The target is an endonuclease domain-containing protein from an uncultured Selenomonas species, and its sequence here may cover just one domain: MRHFRATPYAKARSKELRRDMTASERHLWYDYLSKHTPRFHRQRPIGPYVADFFCPDATLIIELDGDVHGGEAQIQHDDQRTHYLENYGFRIIRFRSKDIFKNFEGICAEIENAIGDPTIKGKRY

The starting design is a 75-residue minibinder: MTDKEYAIRNAYYELAFKAIDAGDAEAAKKYIEKSKMKMAALLARNRLRYVKKKGGLSEESIKKIEKVLKEVEAQ

The predicted pose of the binder on its target:
């Protein structure tokens, strides 16, 4: 695992985001990830970005896509973010925030699959 | 979930993990069940996997805890 220095902006943003988690982020964190072994971190600054959830042992980043529906612009930004992080060895998987409540057990199963299978990356569920 | 409800659930999880770390299958079962959390068995199994990698528990203790997890999962 490469050590990655967070920018001052990302550090400040991380602190703000940890205070104001969305309902989906709170559900995934408090009902699953906060007690996970191996450990997850929430709102972890990594380089210029803030990862929603990050498991160092699996080099796995989990991101919840909000209901903002940025269309092509949001997808393009997500692709640039993914390219940057994957170039440095991180794996990223994404879930829709709505699905956290609608299919919680399925999402947890997919996260377990990703932890156990290092070839899973760049997947949007 | 209220702060109080989360604190109670979290306390039972911490006790369950301590029981698993110590190889105490009966205590692990008790605290997993008291947590009443949907993902409790999955989280406990992940903890056991971690403890197995570290070593320090007998095969007997590990088998007893695995049996408890199967019992909880069957519920």
């Amino acid at each position: 695992m490469r050590h990655f220095r967070a920018t001052p902006y990302a550090k400040a943003r991380s602190k703000e985001l940890r205070r104001d988690m969305t309902a989906s982020e709170r559900h995934l964190w408090y009902d699953y990830l906060s007690k996970h072994t191996p450990r997850f971190h929430r709102q972890r600054p990594i380089g210029p970005y803030v990862a929603d959830f990050f498991c160092p042992d699996a080099t796995l980043i989990i991101e919840l896509d909000g209901d903002v529906h940025g269309g092509e612009a949001q997808i393009q930004h997500d692709d640039q973010r993914t390219h940057y992080l994957e170039n440095y060895g991180f794996r990223i998987i994404r879930f829709r925030s709505k699905d956290i409540f609608k299919n919680f057990e399925g999402i947890c199963a997919e996260i377990e699959n990703a932890i156990g299978d290092p070839t899973i990356k760049g997947k949007r569920y | 979930m209220t702060d109080k409800e989360y604190a109670i659930r979290n306390a039972y999880y911490e006790l369950a993990f301590k029981a698993i770390d110590a190889g105490d299958a009966e205590a692990a079962k008790k605290y997993i069940e008291k947590s009443k959390m949907k993902m409790a068995a999955l989280l406990a199994r992940n903890r056991l996997r971690y403890v197995k990698k570290k070593g320090g528990l007998s095969e007997e203790s590990i088998k007893k805890i695995e049996k408890v997890l199967k019992e909880v999962e069957a519920q």

The site on the target combines helical residues, including Tyr30, Asp31, Lys35, Phe104, Cys108 and Glu112, with the loop residues Tyr32, His36 and Thr37. The binder's first helix lies along Tyr30, Asp31 and Lys35, one of its loops reaches Phe104 and Cys108, and its third helix covers the target loop and Glu112.

All structures and binding changes here are computational predictions, not measurements. Each mutant is built on and compared with the current lead, initially the starting design.

## Mutant 1: positions 6, 14 and 17

Leucines in place of the binder's Tyr6 and Glu14, with histidine in place of Phe17, are predicted to be severely damaging. In the lead, Tyr6 rests against the target's Tyr30, while Glu14 forms a salt bridge with the target's Lys35 and Phe17 lies against it. Leucine cannot keep that charge pairing, but the mutant has no reliable pose, and the blame cannot be divided.

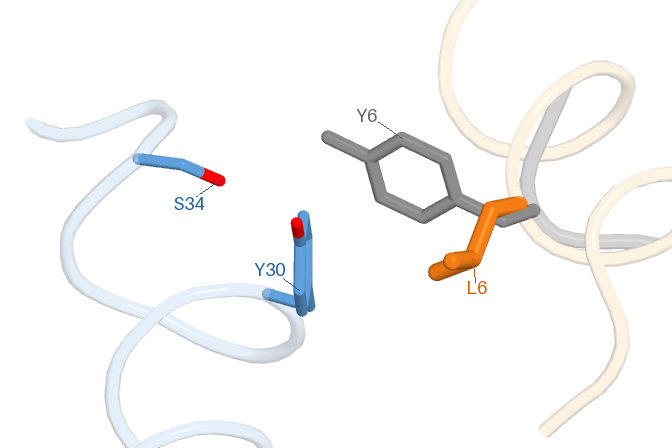
Leucine in place of Tyr6, laid onto the lead's pose near target Tyr30 and Ser34, with the old side chain gray, the new one orange and target residues blue. Throughout, dashed lines are the polar contacts of just the one model drawn; the text follows the consensus of the predictions, so the two can differ.

## Mutant 2: position 6

With phenylalanine in place of Tyr6, the modelled interaction gets weaker. The ring that met the target's Tyr30 remains, and only the hydroxyl is removed. This suggests the hydroxyl matters, although the mutant's placement is too uncertain to show how.

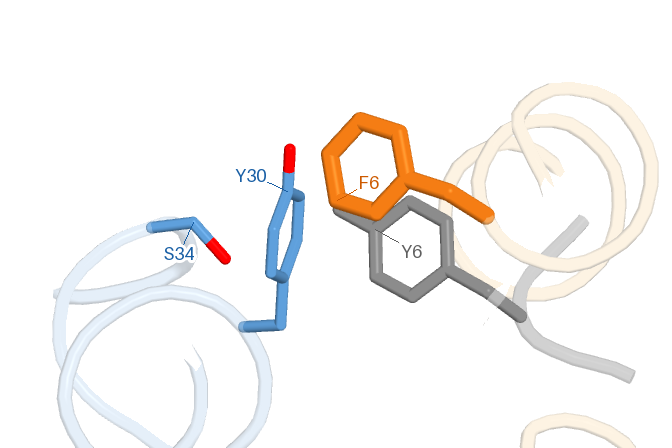
Phenylalanine in place of Tyr6, near target Tyr30 and Ser34.

## Mutant 3: positions 1, 9 and 13

Tyrosines in place of Met1 and Arg9, plus tryptophan in place of Tyr13, are predicted to be damaging. Position 1 only grazes the target's Asp31 either way, and Trp13 still lies against the target's Lys35. Tyr9, however, loses arginine's salt bridge to Asp31, and binder Glu14 and Phe17 lose hold of Lys35. Lost charge pairs may outweigh the packing gained elsewhere.

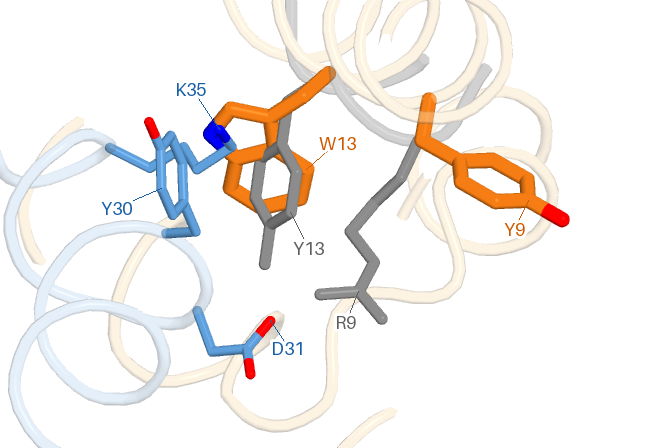
Tryptophan in place of Tyr13 and tyrosine in place of Arg9, with target Tyr30, Asp31 and Lys35.

## Mutant 4: positions 17, 42 and 43

Tyrosine in place of Phe17 and methionines in place of Leu42 and Leu43 make the modelled interaction weaker. In the lead, Leu42 touches the target's Glu112, and Leu43 nestles among its Tyr32, Lys35 and His36. Flexible methionine may fit less well than branched leucine, but no dependable pose is available to check.

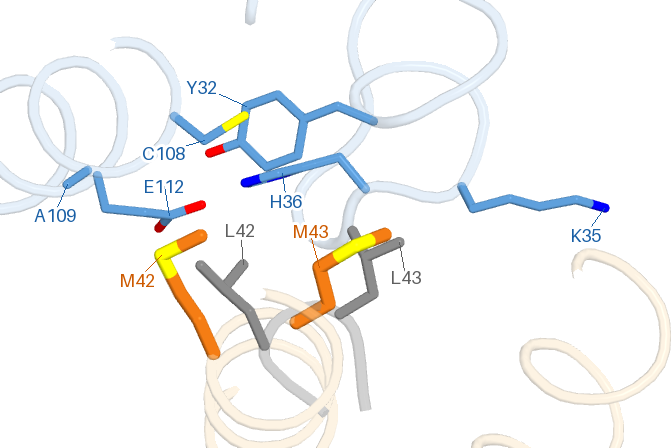
Methionines in place of Leu42 and Leu43, near target Tyr32, Lys35, His36 and Glu112.

## Mutant 5: positions 43 and 47

Phenylalanine in place of Leu43 and glutamate in place of Arg47 are predicted to be highly damaging. A rigid ring could crowd leucine's niche, while the second substitution reverses a charge beside the target's Thr37. The mutant cannot be placed with confidence, so both explanations remain conjecture.

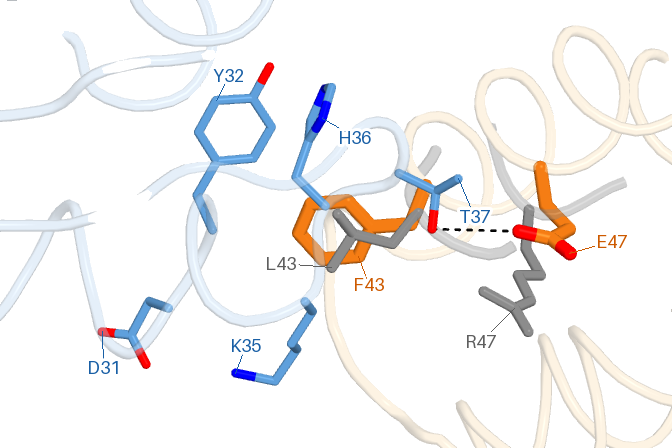
Phenylalanine in place of Leu43 and glutamate in place of Arg47, near target Tyr32, Lys35, His36 and Thr37.

## Mutant 6: position 14

Aspartate in place of Glu14 is predicted to be advantageous, and this mutant becomes the current lead. The salt bridge to the target's Lys35 survives, and binder Leu42 gains contact with the target's Tyr32. Being one methylene shorter, aspartate may hold the same charge pair with less flexibility or allow a closer fit.

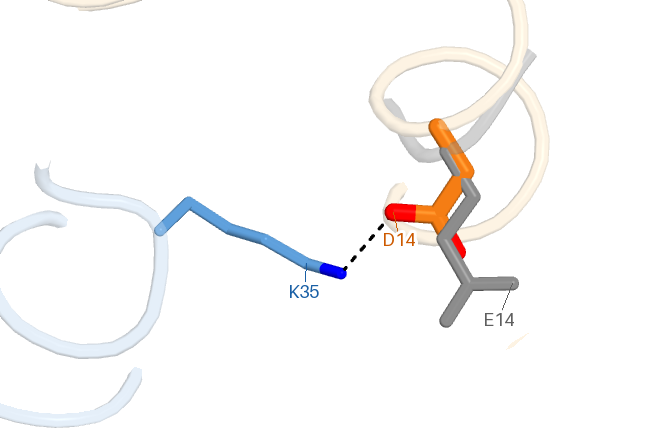
Aspartate in place of Glu14, beside target Lys35.

## Mutant 7: position 9

The modelled interaction gets weaker with leucine in place of Arg9. In the current lead, arginine pairs with the target's Asp31 and hydrogen-bonds to the backbone of its Tyr30. Leucine can do neither and makes no lasting contact, which probably explains the loss.

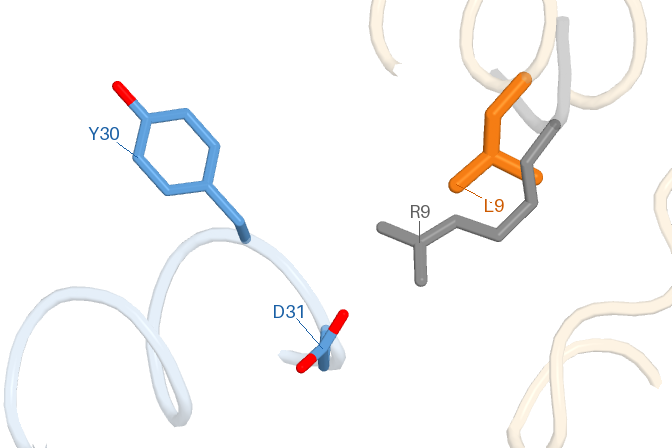
Leucine in place of Arg9, near target Tyr30 and Asp31.

## Mutant 8: positions 53 and 70

Arginine in place of Lys53 and glutamate in place of Lys70 are predicted to be tolerated, with no clear gain, so the lead stays. These positions, in the binder's third and fourth helices, have no sustained contact with the target before or after. That may be why even a charge reversal matters little.

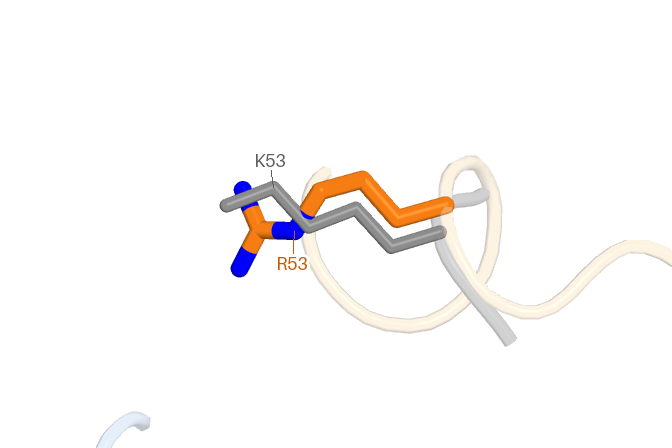
Arginine in place of Lys53, with no target residue close enough to draw.

## Mutant 9: positions 10 and 37

Arginine in place of Asn10, together with alanine in place of Met37, is predicted to be damaging. Arg10 keeps asparagine's contact with the target's Lys35 and also reaches its Tyr30, but puts a positive charge close to that lysine. Ala37 loses methionine's contact with the target's Asp31. Repulsion, lost packing or both could be responsible, and a new salt bridge from binder Asp3 to target Arg26 does not compensate.

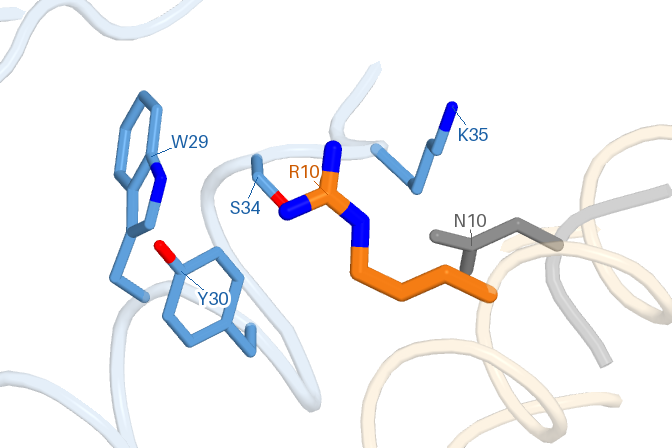
Arginine in place of Asn10, near target Tyr30, Ser34 and Lys35.

## Mutant 10: positions 37 and 42

With serine in place of Met37 and phenylalanine in place of Leu42, the modelled interaction gets much weaker. Serine may be too short to reach the target's Asp31, and phenylalanine too bulky for leucine's spot against the target's Tyr32 and Glu112. No trustworthy pose emerges to distinguish these possibilities.

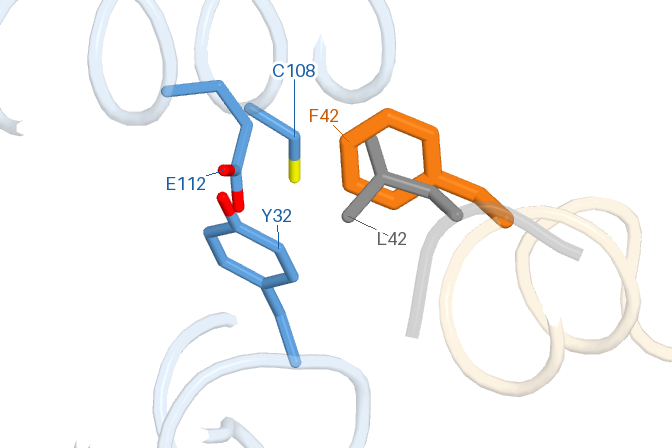
Phenylalanine in place of Leu42, near target Tyr32, Cys108 and Glu112.

## Mutant 11: position 53

Arginine in place of Lys53, on its own, is predicted to be neutral and is not kept. Neither side chain engages the target steadily. Together with mutant 8, this implies that glutamate at position 70 also has little effect.

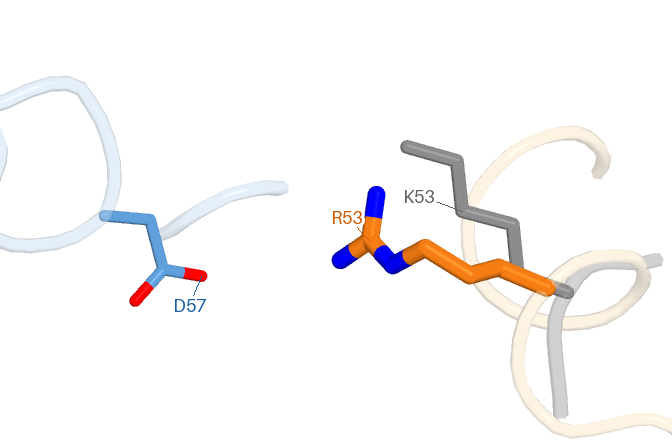
Arginine in place of Lys53, with target Asp57.

## Mutant 12: positions 10, 42 and 46

Aspartate in place of Asn10, tyrosine in place of Leu42 and glutamate in place of Asn46 are predicted to be very damaging. In the lead, Asn46 hydrogen-bonds to the target's His36 and Glu112. Glutamate there could repel Glu112, while position 42 again receives a bulky ring. The pose is unreliable, leaving these ideas, and the effect of Asp10, unresolved.

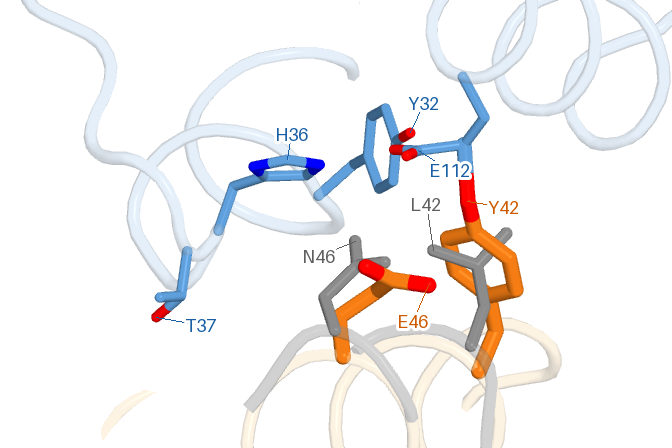
Tyrosine in place of Leu42 and glutamate in place of Asn46, near target Tyr32, His36, Thr37 and Glu112.

## Mutant 13: positions 3, 13 and 70

Glutamate in place of Asp3, methionine in place of Tyr13 and glutamate in place of Lys70 make the modelled interaction much stronger. All three pass into the new lead.

Glu3 brushes the target's Tyr30, where aspartate had no steady contact. Met13 lies against the target's Lys35 as tyrosine did, perhaps adapting better to lysine's hydrocarbon stem. Glu70 remains off the interface, so the gain probably comes from position 3, position 13 or both.

The target's Asp31 also changes partners. Binder Tyr6 now packs against it and hydrogen-bonds to it, while Arg9 gives up its salt bridge and backbone hydrogen bond. Those arginine contacts seem dispensable in this arrangement.

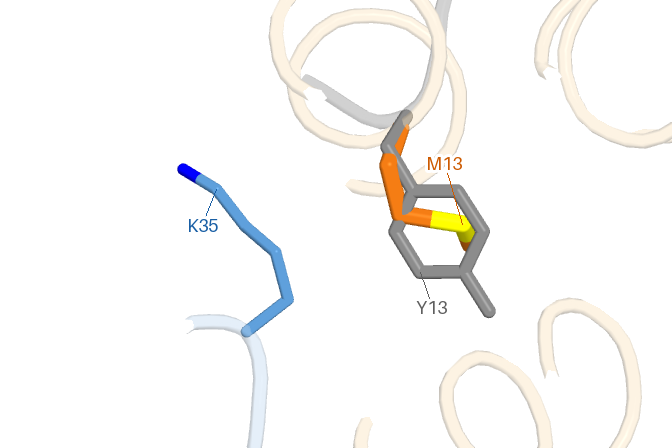
Methionine in place of Tyr13, beside target Lys35.

## Mutant 14: positions 6, 39 and 43

Lysine in place of Tyr6, histidine in place of Met39 and arginine in place of Leu43 are predicted to be severely damaging. In the lead, Met39 sits against the target's Tyr32, Phe104 and Cys108, a largely nonpolar patch that may suit histidine poorly. Arg43 would bring positive charge near the target's Lys35, and Lys6 lacks the ring that meets its Tyr30. With no convincing pose, none can be singled out.

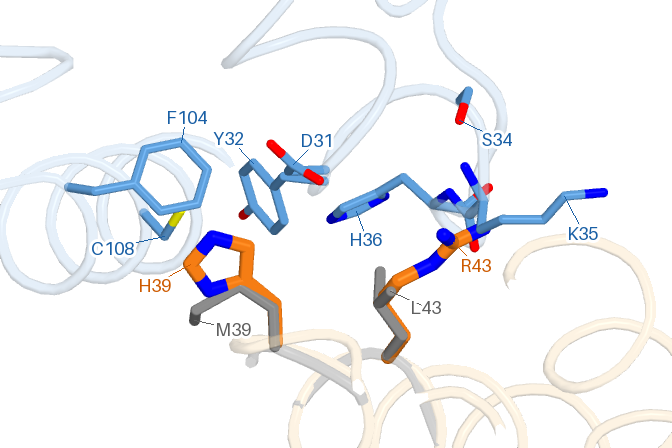
Histidine in place of Met39 and arginine in place of Leu43, laid onto the lead's pose near target Tyr32, Lys35, His36, Phe104 and Cys108.

## Mutant 15: positions 6 and 47

The modelled interaction gets far weaker with isoleucine in place of Tyr6 and leucine in place of Arg47. Ile6 still touches the target's Tyr30 but loses both the packing and the hydrogen bond with its Asp31. Binder Arg9 regains its salt bridge to Asp31, while Met13 slips off the target's Lys35. Position 47 only skims the target's Thr37 in either form, so losing tyrosine is the likelier cause, consistent with mutant 2.

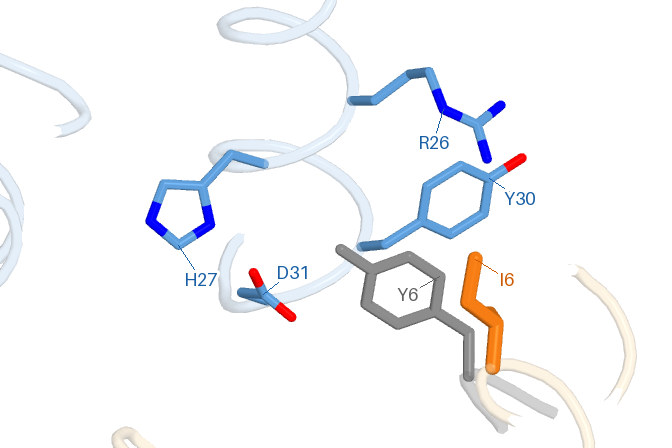
Isoleucine in place of Tyr6, near target Arg26, His27, Tyr30 and Asp31.

## Mutant 16: positions 17 and 46

Histidine in place of Phe17 and leucine in place of Asn46 are predicted to be advantageous, and both join the lead. His17 stays against the target's Lys35. Leu46 trades asparagine's hydrogen bonds for packing across the target's His36, Thr37 and Glu112, while binder Leu42 loses touch with Glu112. Exposed hydrogen bonds compete with water, so nonpolar cover may be worth more here, though either substitution could supply the gain.

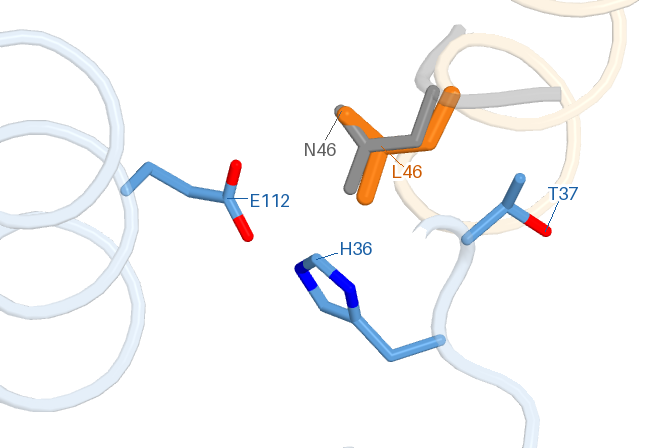
Leucine in place of Asn46, with target His36, Thr37 and Glu112.

## Mutant 17: position 17

Glutamine in place of His17 is predicted to be tolerated but no better, so histidine stays. Glutamine exchanges packing on the target's Lys35 for a hydrogen bond to that residue's backbone, and binder Leu42 touches the target's Glu112 again. A ring appears to be optional at this position.

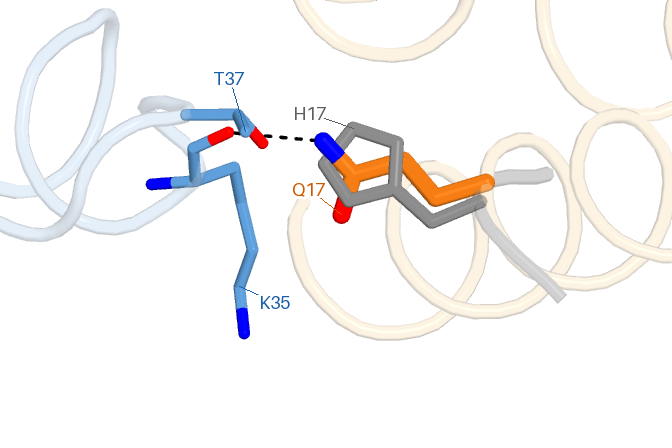
Glutamine in place of His17, near target Lys35 and Thr37.

## What this target wants

The best design is mutant 16: MTEKEYAIRNAYMDLAHKAIDAGDAEAAKKYIEKSKMKMAALLARLRLRYVKKKGGLSEESIKKIEKVLEEVEAQ

It differs from the start at Glu3, Met13, Asp14, His17, Leu46 and Glu70. Its interface is modelled with confidence, and its predicted binding is much stronger than the starting design's.

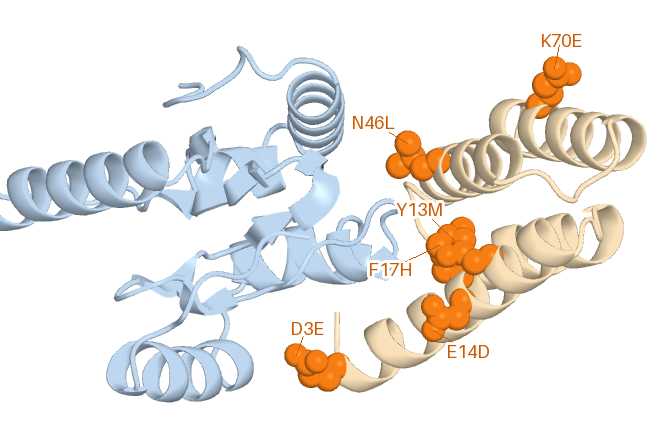
The final complex, with the target pale blue, the binder pale orange and side chains that differ from the start as orange spheres.

The predictions favor surrounding the target's Lys35 with a short acid at binder position 14, methionine at 13, asparagine at 10, and histidine or glutamine at 17. Asn10 also hydrogen-bonds to the target's Ser34 and Tyr30 backbone. They favor tyrosine at 6, with a ring for the target's Tyr30 and a hydroxyl for its Asp31, supported by Glu3 hydrogen-bonding to Tyr30.

Elsewhere they favor medium-sized nonpolar side chains: binder Met37 on the target's Asp31, Met39 on its Phe104 and Cys108, and leucines at 42, 43 and 46 over its Tyr32, His36 and Thr37. Binder Lys38 adds a salt bridge to the target's Glu105, and Arg47 and Tyr50 rest on its Thr37. Positions 53 and 70 appear to contribute little.

The predictions argue against replacing Tyr6, or removing Arg9 while it pairs with the target's Asp31. More tentatively, since these substitutions come only in combinations, they suggest avoiding aromatic rings at 42 and 43, small residues at 37, positive charge at 10 or 43 near the target's Lys35, and negative charge at 46 beside its Glu112.